# Designing a minibinder for an ArsR-family transcriptional regulator from Desulfovibrio vulgaris

Target sequence: MDTTTQHIEKQAQLFKALGHPSRLRMVHFLKGGARCVCELQELIGSDMSTVSRHLSVLKNAKIVKDEKKGTNVYYSLALPCLSAFLECTYDTPFRRKCCVESMGIANGNQEVEG

Starting binder: SKKKKRKGFFADDDEDLSDEDEATIDRLDRLHDRFEDAFKSGKEEEAEKALREMARAILEFLEYIARKAAS

The predicted pose of the binder on its target:
């Protein structure tokens, strides 16, 4: 299995974690900063076991991270380019890579690294 | 008739969801089925198109969430 196949499979797994309305609501809420589990439960309106299951899915996919502050656990976004990744994947059909690594990070000029 | 077991790539929860939430999951599951069929058949262009459509569906739902929160 080549590198391209592994990349596609990783993208599909990331979409699995994001492909749930409750988890997407949590991700949107976390864009505003770290939130405690109680705030996330209030947002979703589900019991704590359901909220904890969704957070575990997001954490295992490395979309969120948690931090203990005393007796409370806070969650925040861990995936720094999530919006850019999604927008880049949506972009034009002849763009194959969403990160800037193959486009050159240069100042938008036509030359390779210059 | 028989109840269909939930086995879509995205439909892995037993949580009760709204009709709109269910429609989003169904859309993503159909796109993932297209992705798998194309990927296994070596049709790379079709597989990538399905991934782009999944990304679009996720972004559209995030935009929808943002609009409701702003209202």
């Amino acid at each position: 299995m080549d590198t391209t196949t592994q990349h596609i499979e990783k993208q599909a797994q990331l979409f699995k974690a994001l492909g749930h309305p409750s988890r997407l609501r949590m991700v949107h809420f976390l864009k505003g900063g770290a939130r405690c589990v109680c705030e996330l439960q209030e947002l979703i309106g589900s019991d704590m076991s359901t909220v904890s299951r969704h957070l575990s899915v997001l954490k295992n996919a490395k979309i969120v991270k948690d931090e203990k502050k005393g007796t409370n656990v806070y969650y925040s976004l861990a995936l720094p380019c999530l919006s850019a990744f999604l927008e880049c994947t949506y972009d034009t059909p002849f763009r194959r890579k969403c990160c800037v690594e193959s486009m050159g990070i240069a100042n938008g000029n036509q030359e390779v690294e210059g | 008739s028989k109840k269909k077991k939930r086995k879509g790539f995205f439909a892995d929860d037993d949580e009760d969801l709204s009709d709109e939430d269910e429609a989003t999951i169904d859309r993503l599951d159909r796109l993932h089925d297209r992705f798998e069929d194309a990927f296994k058949s070596g049709k790379e262009e079709e597989a990538e198109k399905a991934l782009r459509e999944m990304a679009r569906a996720i972004l559209e739902f995030l935009e929808y969430i943002a609009r409701k929160a702003a209202s």

Every structure and effect on binding described here comes from computational prediction, and none has been measured.

## Round 1: F61W

Binder F61, on helix 2, rests against target P21, L24 and R25. With tryptophan there, the modelled interface improves, and this design becomes the template, the running best on which changes are made and judged.

W61 keeps P21 and L24 and trades R25 for the target's G19–H20 loop. Glycine leaves backbone exposed, which the broader ring probably covers well. Nearby contacts shift too: binder L17 reaches P21 as I25 leaves it, and binder D12 forms a salt bridge with target R23.

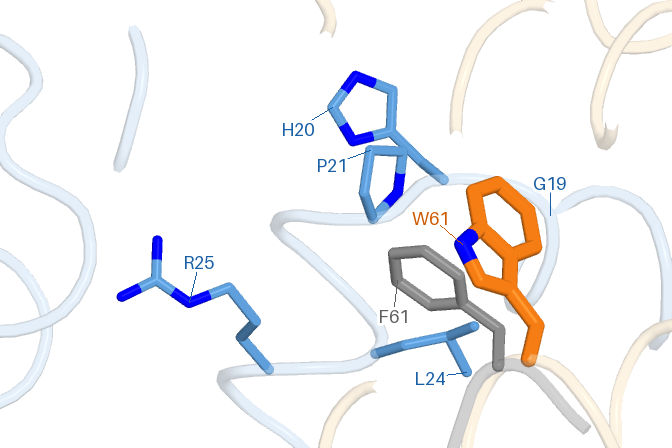
F61W beside target G19, H20, P21, L24 and R25, with the old side chain gray, the new one orange and target residues blue. Throughout, dashed lines are the polar contacts of just the one model drawn; the discussion ignores those that don't recur across predictions.

## Round 2: D16E

D16 lies in the binder's N-terminal loop and has no stable contact with the target. Lengthening it to glutamate is predicted to be neutral, so the template stays.

E16 does not engage the target either. The salt bridge from binder D12 to target R23 disappears at no evident cost.

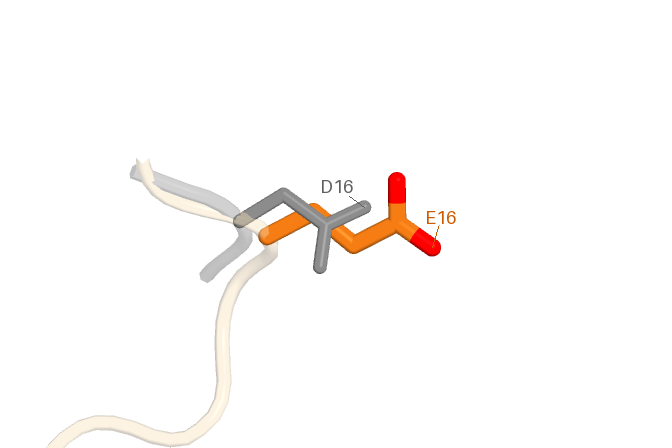
D16E, with no target residue near enough to be drawn.

## Round 3: E48M

Binder E48, on helix 2, makes no consistent target contact. Methionine leaves the modelled interface about as good as before and is not adopted.

M48 does reach target I8, a reasonable hydrophobic partner, but binder I58 loses target L86 and binder E15 loses T50. The gains and losses may simply cancel.

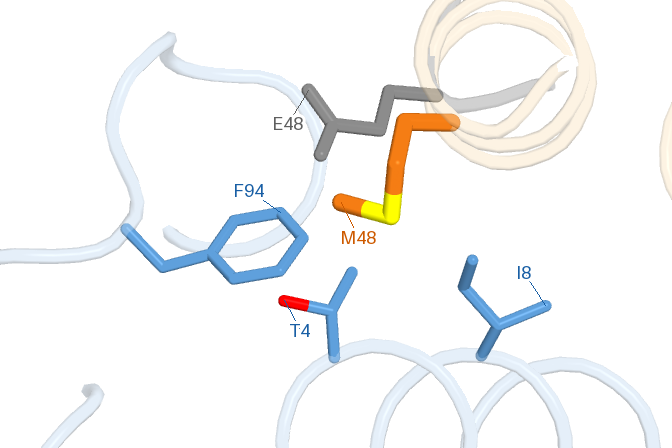
E48M with target T4, I8 and F94.

## Round 4: E15N

In the binder loop, E15 hydrogen-bonds to target S22 and H54 and lies against T50. Asparagine is expected neither to help nor to hurt, and the template is unchanged.

The shorter, uncharged N15 loses these contacts, while binder D14 picks up target H20. The hydrogen bonds may add little because water can satisfy the same groups, or the loop may compensate.

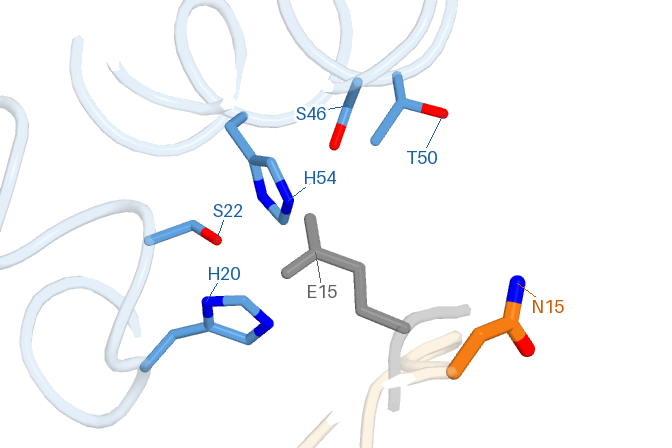
E15N with target H20, S22, S46, T50 and H54.

## Round 5: F10W + E48F

Binder loop residue F10 sits against target F15, K16 and G19, whereas E48 has no regular partner. Together the changes are predicted to be strongly deleterious and are discarded.

W10 has the same neighbours as F10, and F48 finds none. The links from binder I58 to target L86 and binder E15 to T50 go, but they also went harmlessly in round 3, so the contacts don't explain the drop. Tryptophan may fit poorly, though neither change is tested alone.

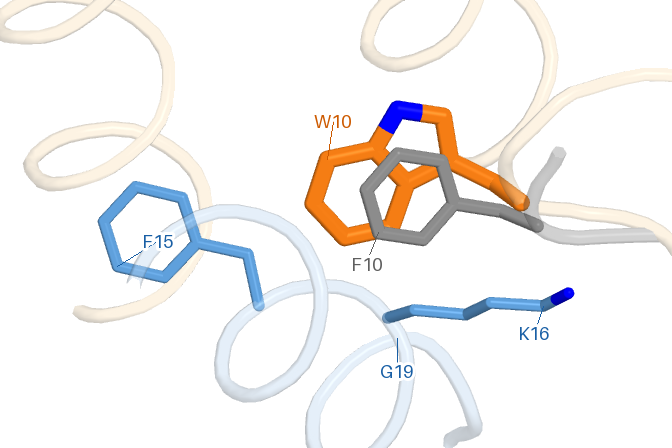
F10W with target F15, K16 and G19.

## Round 6: I58F

I58, on binder helix 2, meets a hydrophobic patch formed by target F15, L18 and L86. With phenylalanine the modelled interface deteriorates, so isoleucine stays.

F58 retains F15 and L18 but touches G19 in place of L86. A flat, rigid ring probably fits this space less well than a compact branched side chain.

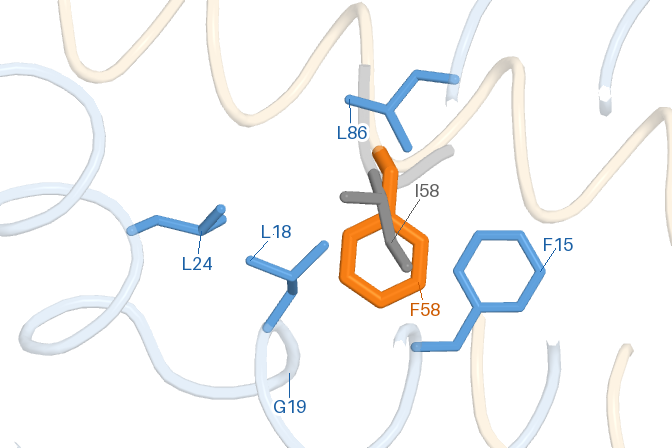
I58F with target F15, L18, G19, L24 and L86.

## Round 7: I58M

Methionine now replaces the same isoleucine, which touches target F15, L18 and L86. The change is expected to hurt and is dropped.

M58 keeps those partners and adds G19 and L24, so more contacts need not mean a better design. Together with round 6, this suggests that isoleucine's shape matters beyond its hydrophobicity. Methionine's flexible chain may also be costly to hold still.

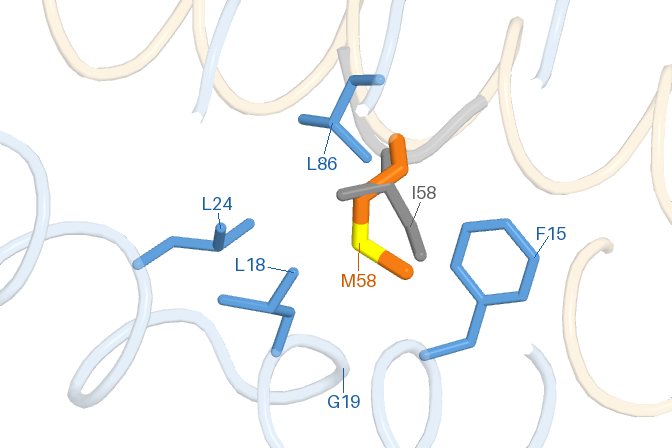
I58M with target F15, L18, G19, L24 and L86.

## Round 8: R52I + I65M

On binder helix 2, R52 leans on target T89 and Y90, and I65 on target P21, L24 and R25. The pair is predicted to be deleterious, and the template stands.

I52 keeps Y90 and exchanges T89 for P93, while M65 has the same partners as before. Losing arginine's long, charged side chain or isoleucine's branched shape could be responsible, but the two effects cannot be separated.

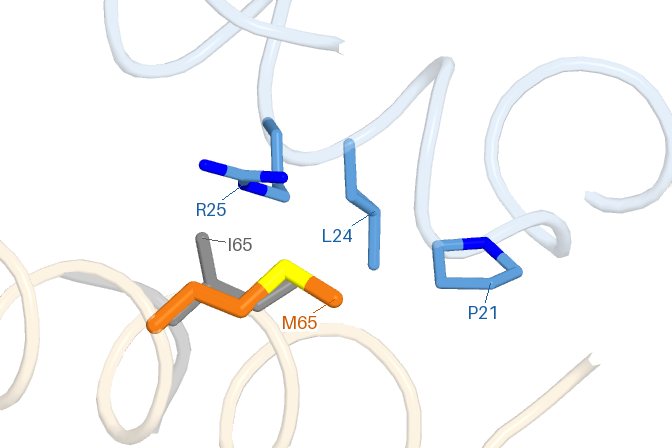
I65M with target P21, L24 and R25.

## Round 9: D12S

Binder loop residue D12 touches target H20 and forms salt bridges with R23 and R53. Serine makes no appreciable difference to the modelled interface and is not carried forward.

S12 only grazes H20, and the salt bridges are gone. Ion pairs on a presumably mobile, solvent-exposed loop often contribute little, which would also fit round 2.

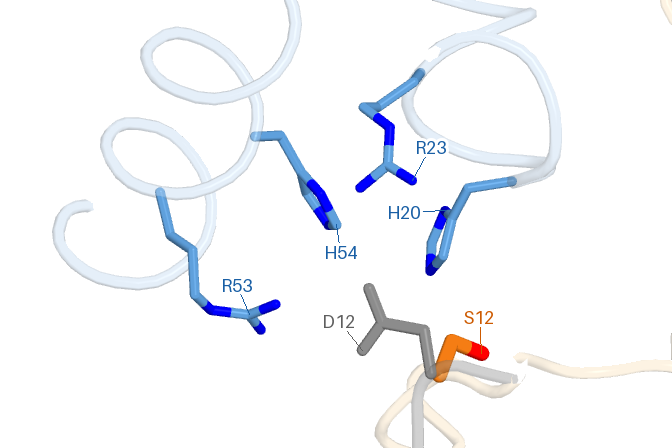
D12S with target H20, R23, R53 and H54.

## Round 10: F35W

F35, on binder helix 1, contacts target I8. Tryptophan is predicted to be neutral, so the template keeps phenylalanine.

W35 extends to target A12, while the binder loop loses the D12 salt bridge to target R23 and the E15 hydrogen bond to target S22. There seems to be room for a larger ring, without a net reward.

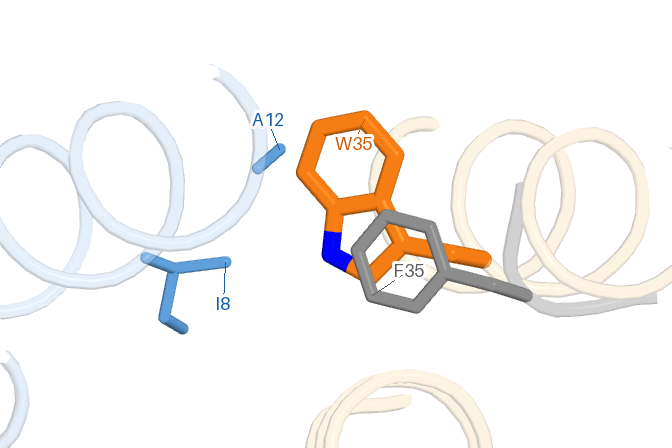
F35W with target I8 and A12.

## Round 11: F10L + E15A

Binder F10 covers target F15, K16 and G19, and binder E15 engages target S22, T50 and H54. With both replaced, the modelled interface deteriorates sharply, and the design is set aside.

No reliable bound arrangement emerges, so new contacts cannot be described. Since E15N was tolerated, suspicion falls on losing the phenylalanine, which may anchor the loop. Alanine is not asparagine, however, and could share the blame.

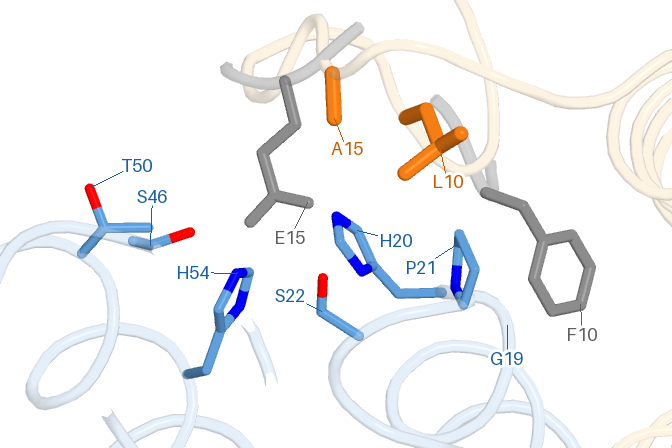
F10L + E15A with target G19, H20, P21, S22, S46, T50 and H54.

## Round 12: A55I + W61M

On binder helix 2, A55 touches target F15 and T89, and W61 spans target G19, H20, P21 and L24. The combination is expected to have little effect, and the template remains.

I55 adds L86 and Y90, while M61 gives up H20. Binder T24 and I25 now meet target P21, but binder L51 loses target I8 and M54 loses target F15. The binder may be settling differently, with gains offsetting losses.

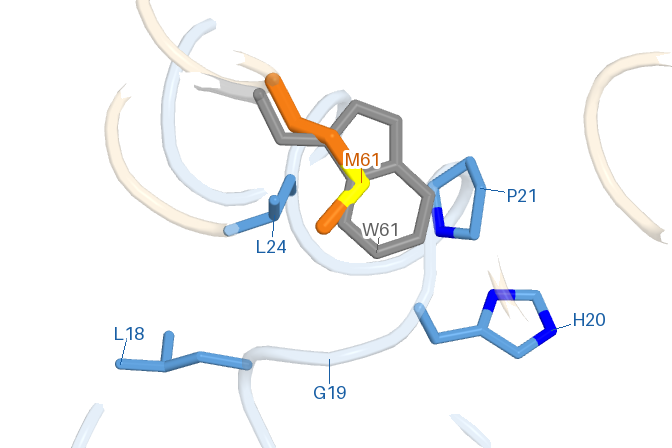
W61M with target L18, G19, H20, P21 and L24.

## Round 13: E15I + I65L

Binder E15 contacts target S22, T50 and H54, and binder I65 lies on target P21, L24 and R25. These changes are predicted to be deleterious together and are not kept.

I15 has no lasting target contact, while L65 retains isoleucine's neighbours. A hydrophobic residue may suit the polar site at 15 poorly. Alternatively, position 65 may prefer isoleucine, as round 8 also hints.

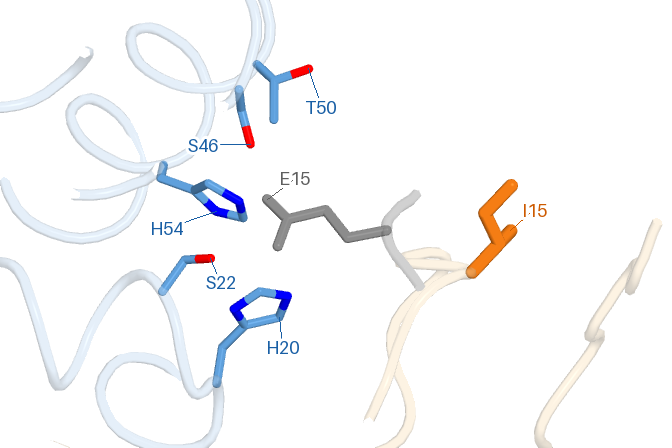
E15I with target H20, S22, S46, T50 and H54.

## Round 14: E15K + I58A

Here the changes affect binder E15, next to target S22, T50 and H54, and binder I58, against target F15, L18 and L86. They are expected to hurt badly, leaving the template as it is.

The prediction gives no trustworthy placement of the binder. Alanine probably leaves a hydrophobic gap at 58, and lysine brings positive charge towards a region containing target R23 and R53. Either or both could matter.

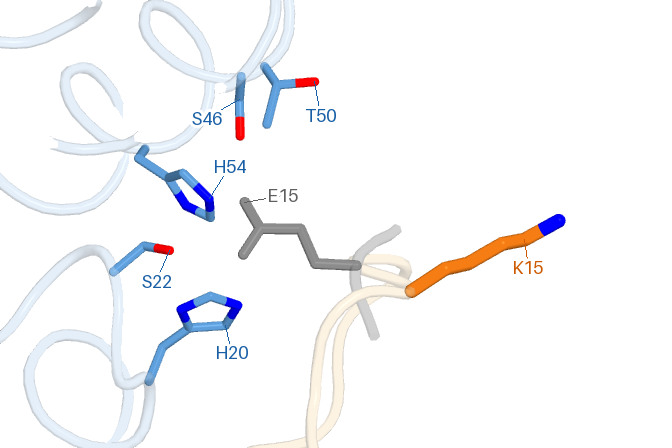
E15K with target H20, S22, S46, T50 and H54.

## Round 15: F39L + L62Y

F39, on binder helix 1, touches target T5 and I8, while L62, on helix 2, touches target L24. The modelled interface improves, and both changes enter the template.

L39 only brushes I8. Y62 keeps L24 and also stacks up against target H28, forming a hydrogen bond with it. Tyrosine's ring and hydroxyl plausibly suit this boundary between hydrophobic and polar surface, although its contribution is not isolated from that of F39L.

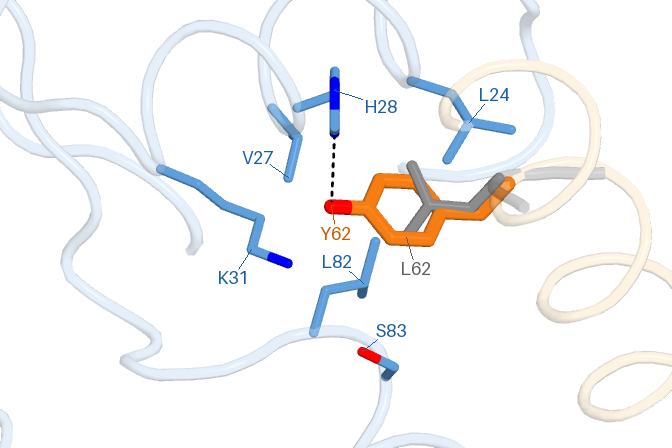
L62Y with target L24, V27, H28, K31, L82 and S83.

## Round 16: A55G

In the updated template, binder A55 rests on target F15. Removing its methyl group is predicted to be beneficial, and G55 is kept.

Glycine makes only glancing contact with target F15 and Y90, and it usually destabilizes helices, so the reason is not obvious. It may let helix 2 settle more comfortably: binder L51 now touches target I8, Q11, A12 and F15. Isoleucine was tolerated here alongside W61M, so the site does not simply exclude bulk.

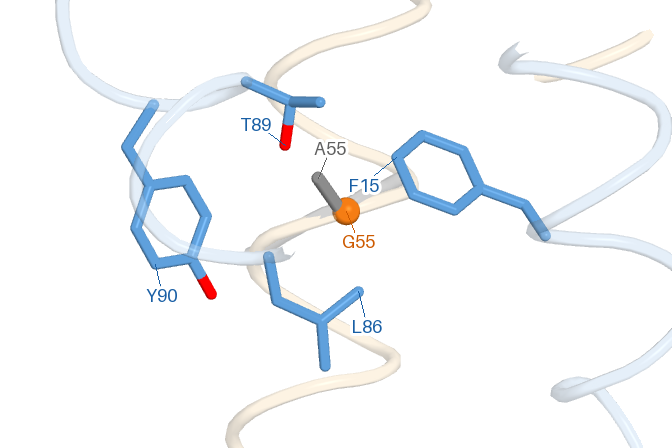
A55G with target F15, L86, T89 and Y90.

## What this target wants from a binder

The best design carries F39L + A55G + W61 in place of F61 + L62Y, and its predicted interface is confident and far better than that of the starting binder.

Final binder: SKKKKRKGFFADDDEDLSDEDEATIDRLDRLHDRFEDALKSGKEEEAEKALREMGRAILEWYEYIARKAAS

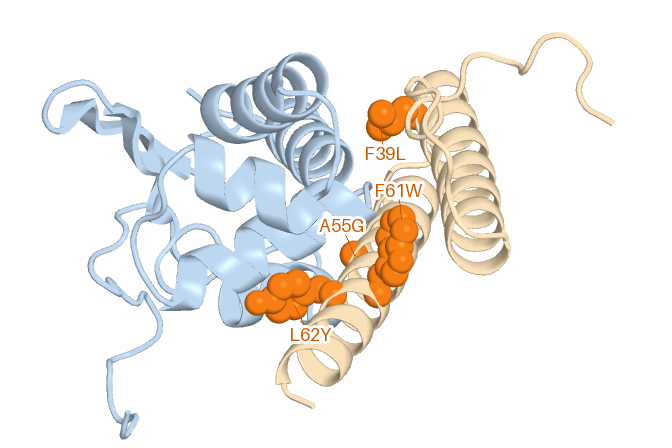
The final complex, with the target pale blue, the binder pale orange and side chains that differ from the start shown as orange spheres.

The predictions favor a well-fitted, largely hydrophobic face on binder helix 2. L51, M54 and I58 gather around target F15, and L59 meets target L86 and Y90, although 51, 54 and 59 were never varied. Position 58 prefers isoleucine to phenylalanine or methionine, and glycine beats alanine at 55.

Further along, the predictions favor tryptophan over phenylalanine at binder 61, covering target G19 to P21 and L24. Tyrosine at 62, against target L24 and H28, is favored in combination with L39. Binder F10 and I65 are safest left alone, with the caveat that both were only replaced in paired changes.

The binder's acidic loop faces target H20, R23 and R53, but single changes at 12, 15 and 16 are predicted to be neutral. Even so, alanine, isoleucine and lysine at 15 appear only in designs that fared worse and are best avoided. Above all, the predictions discourage adding side-chain size merely to collect contacts, since shape appears to matter more.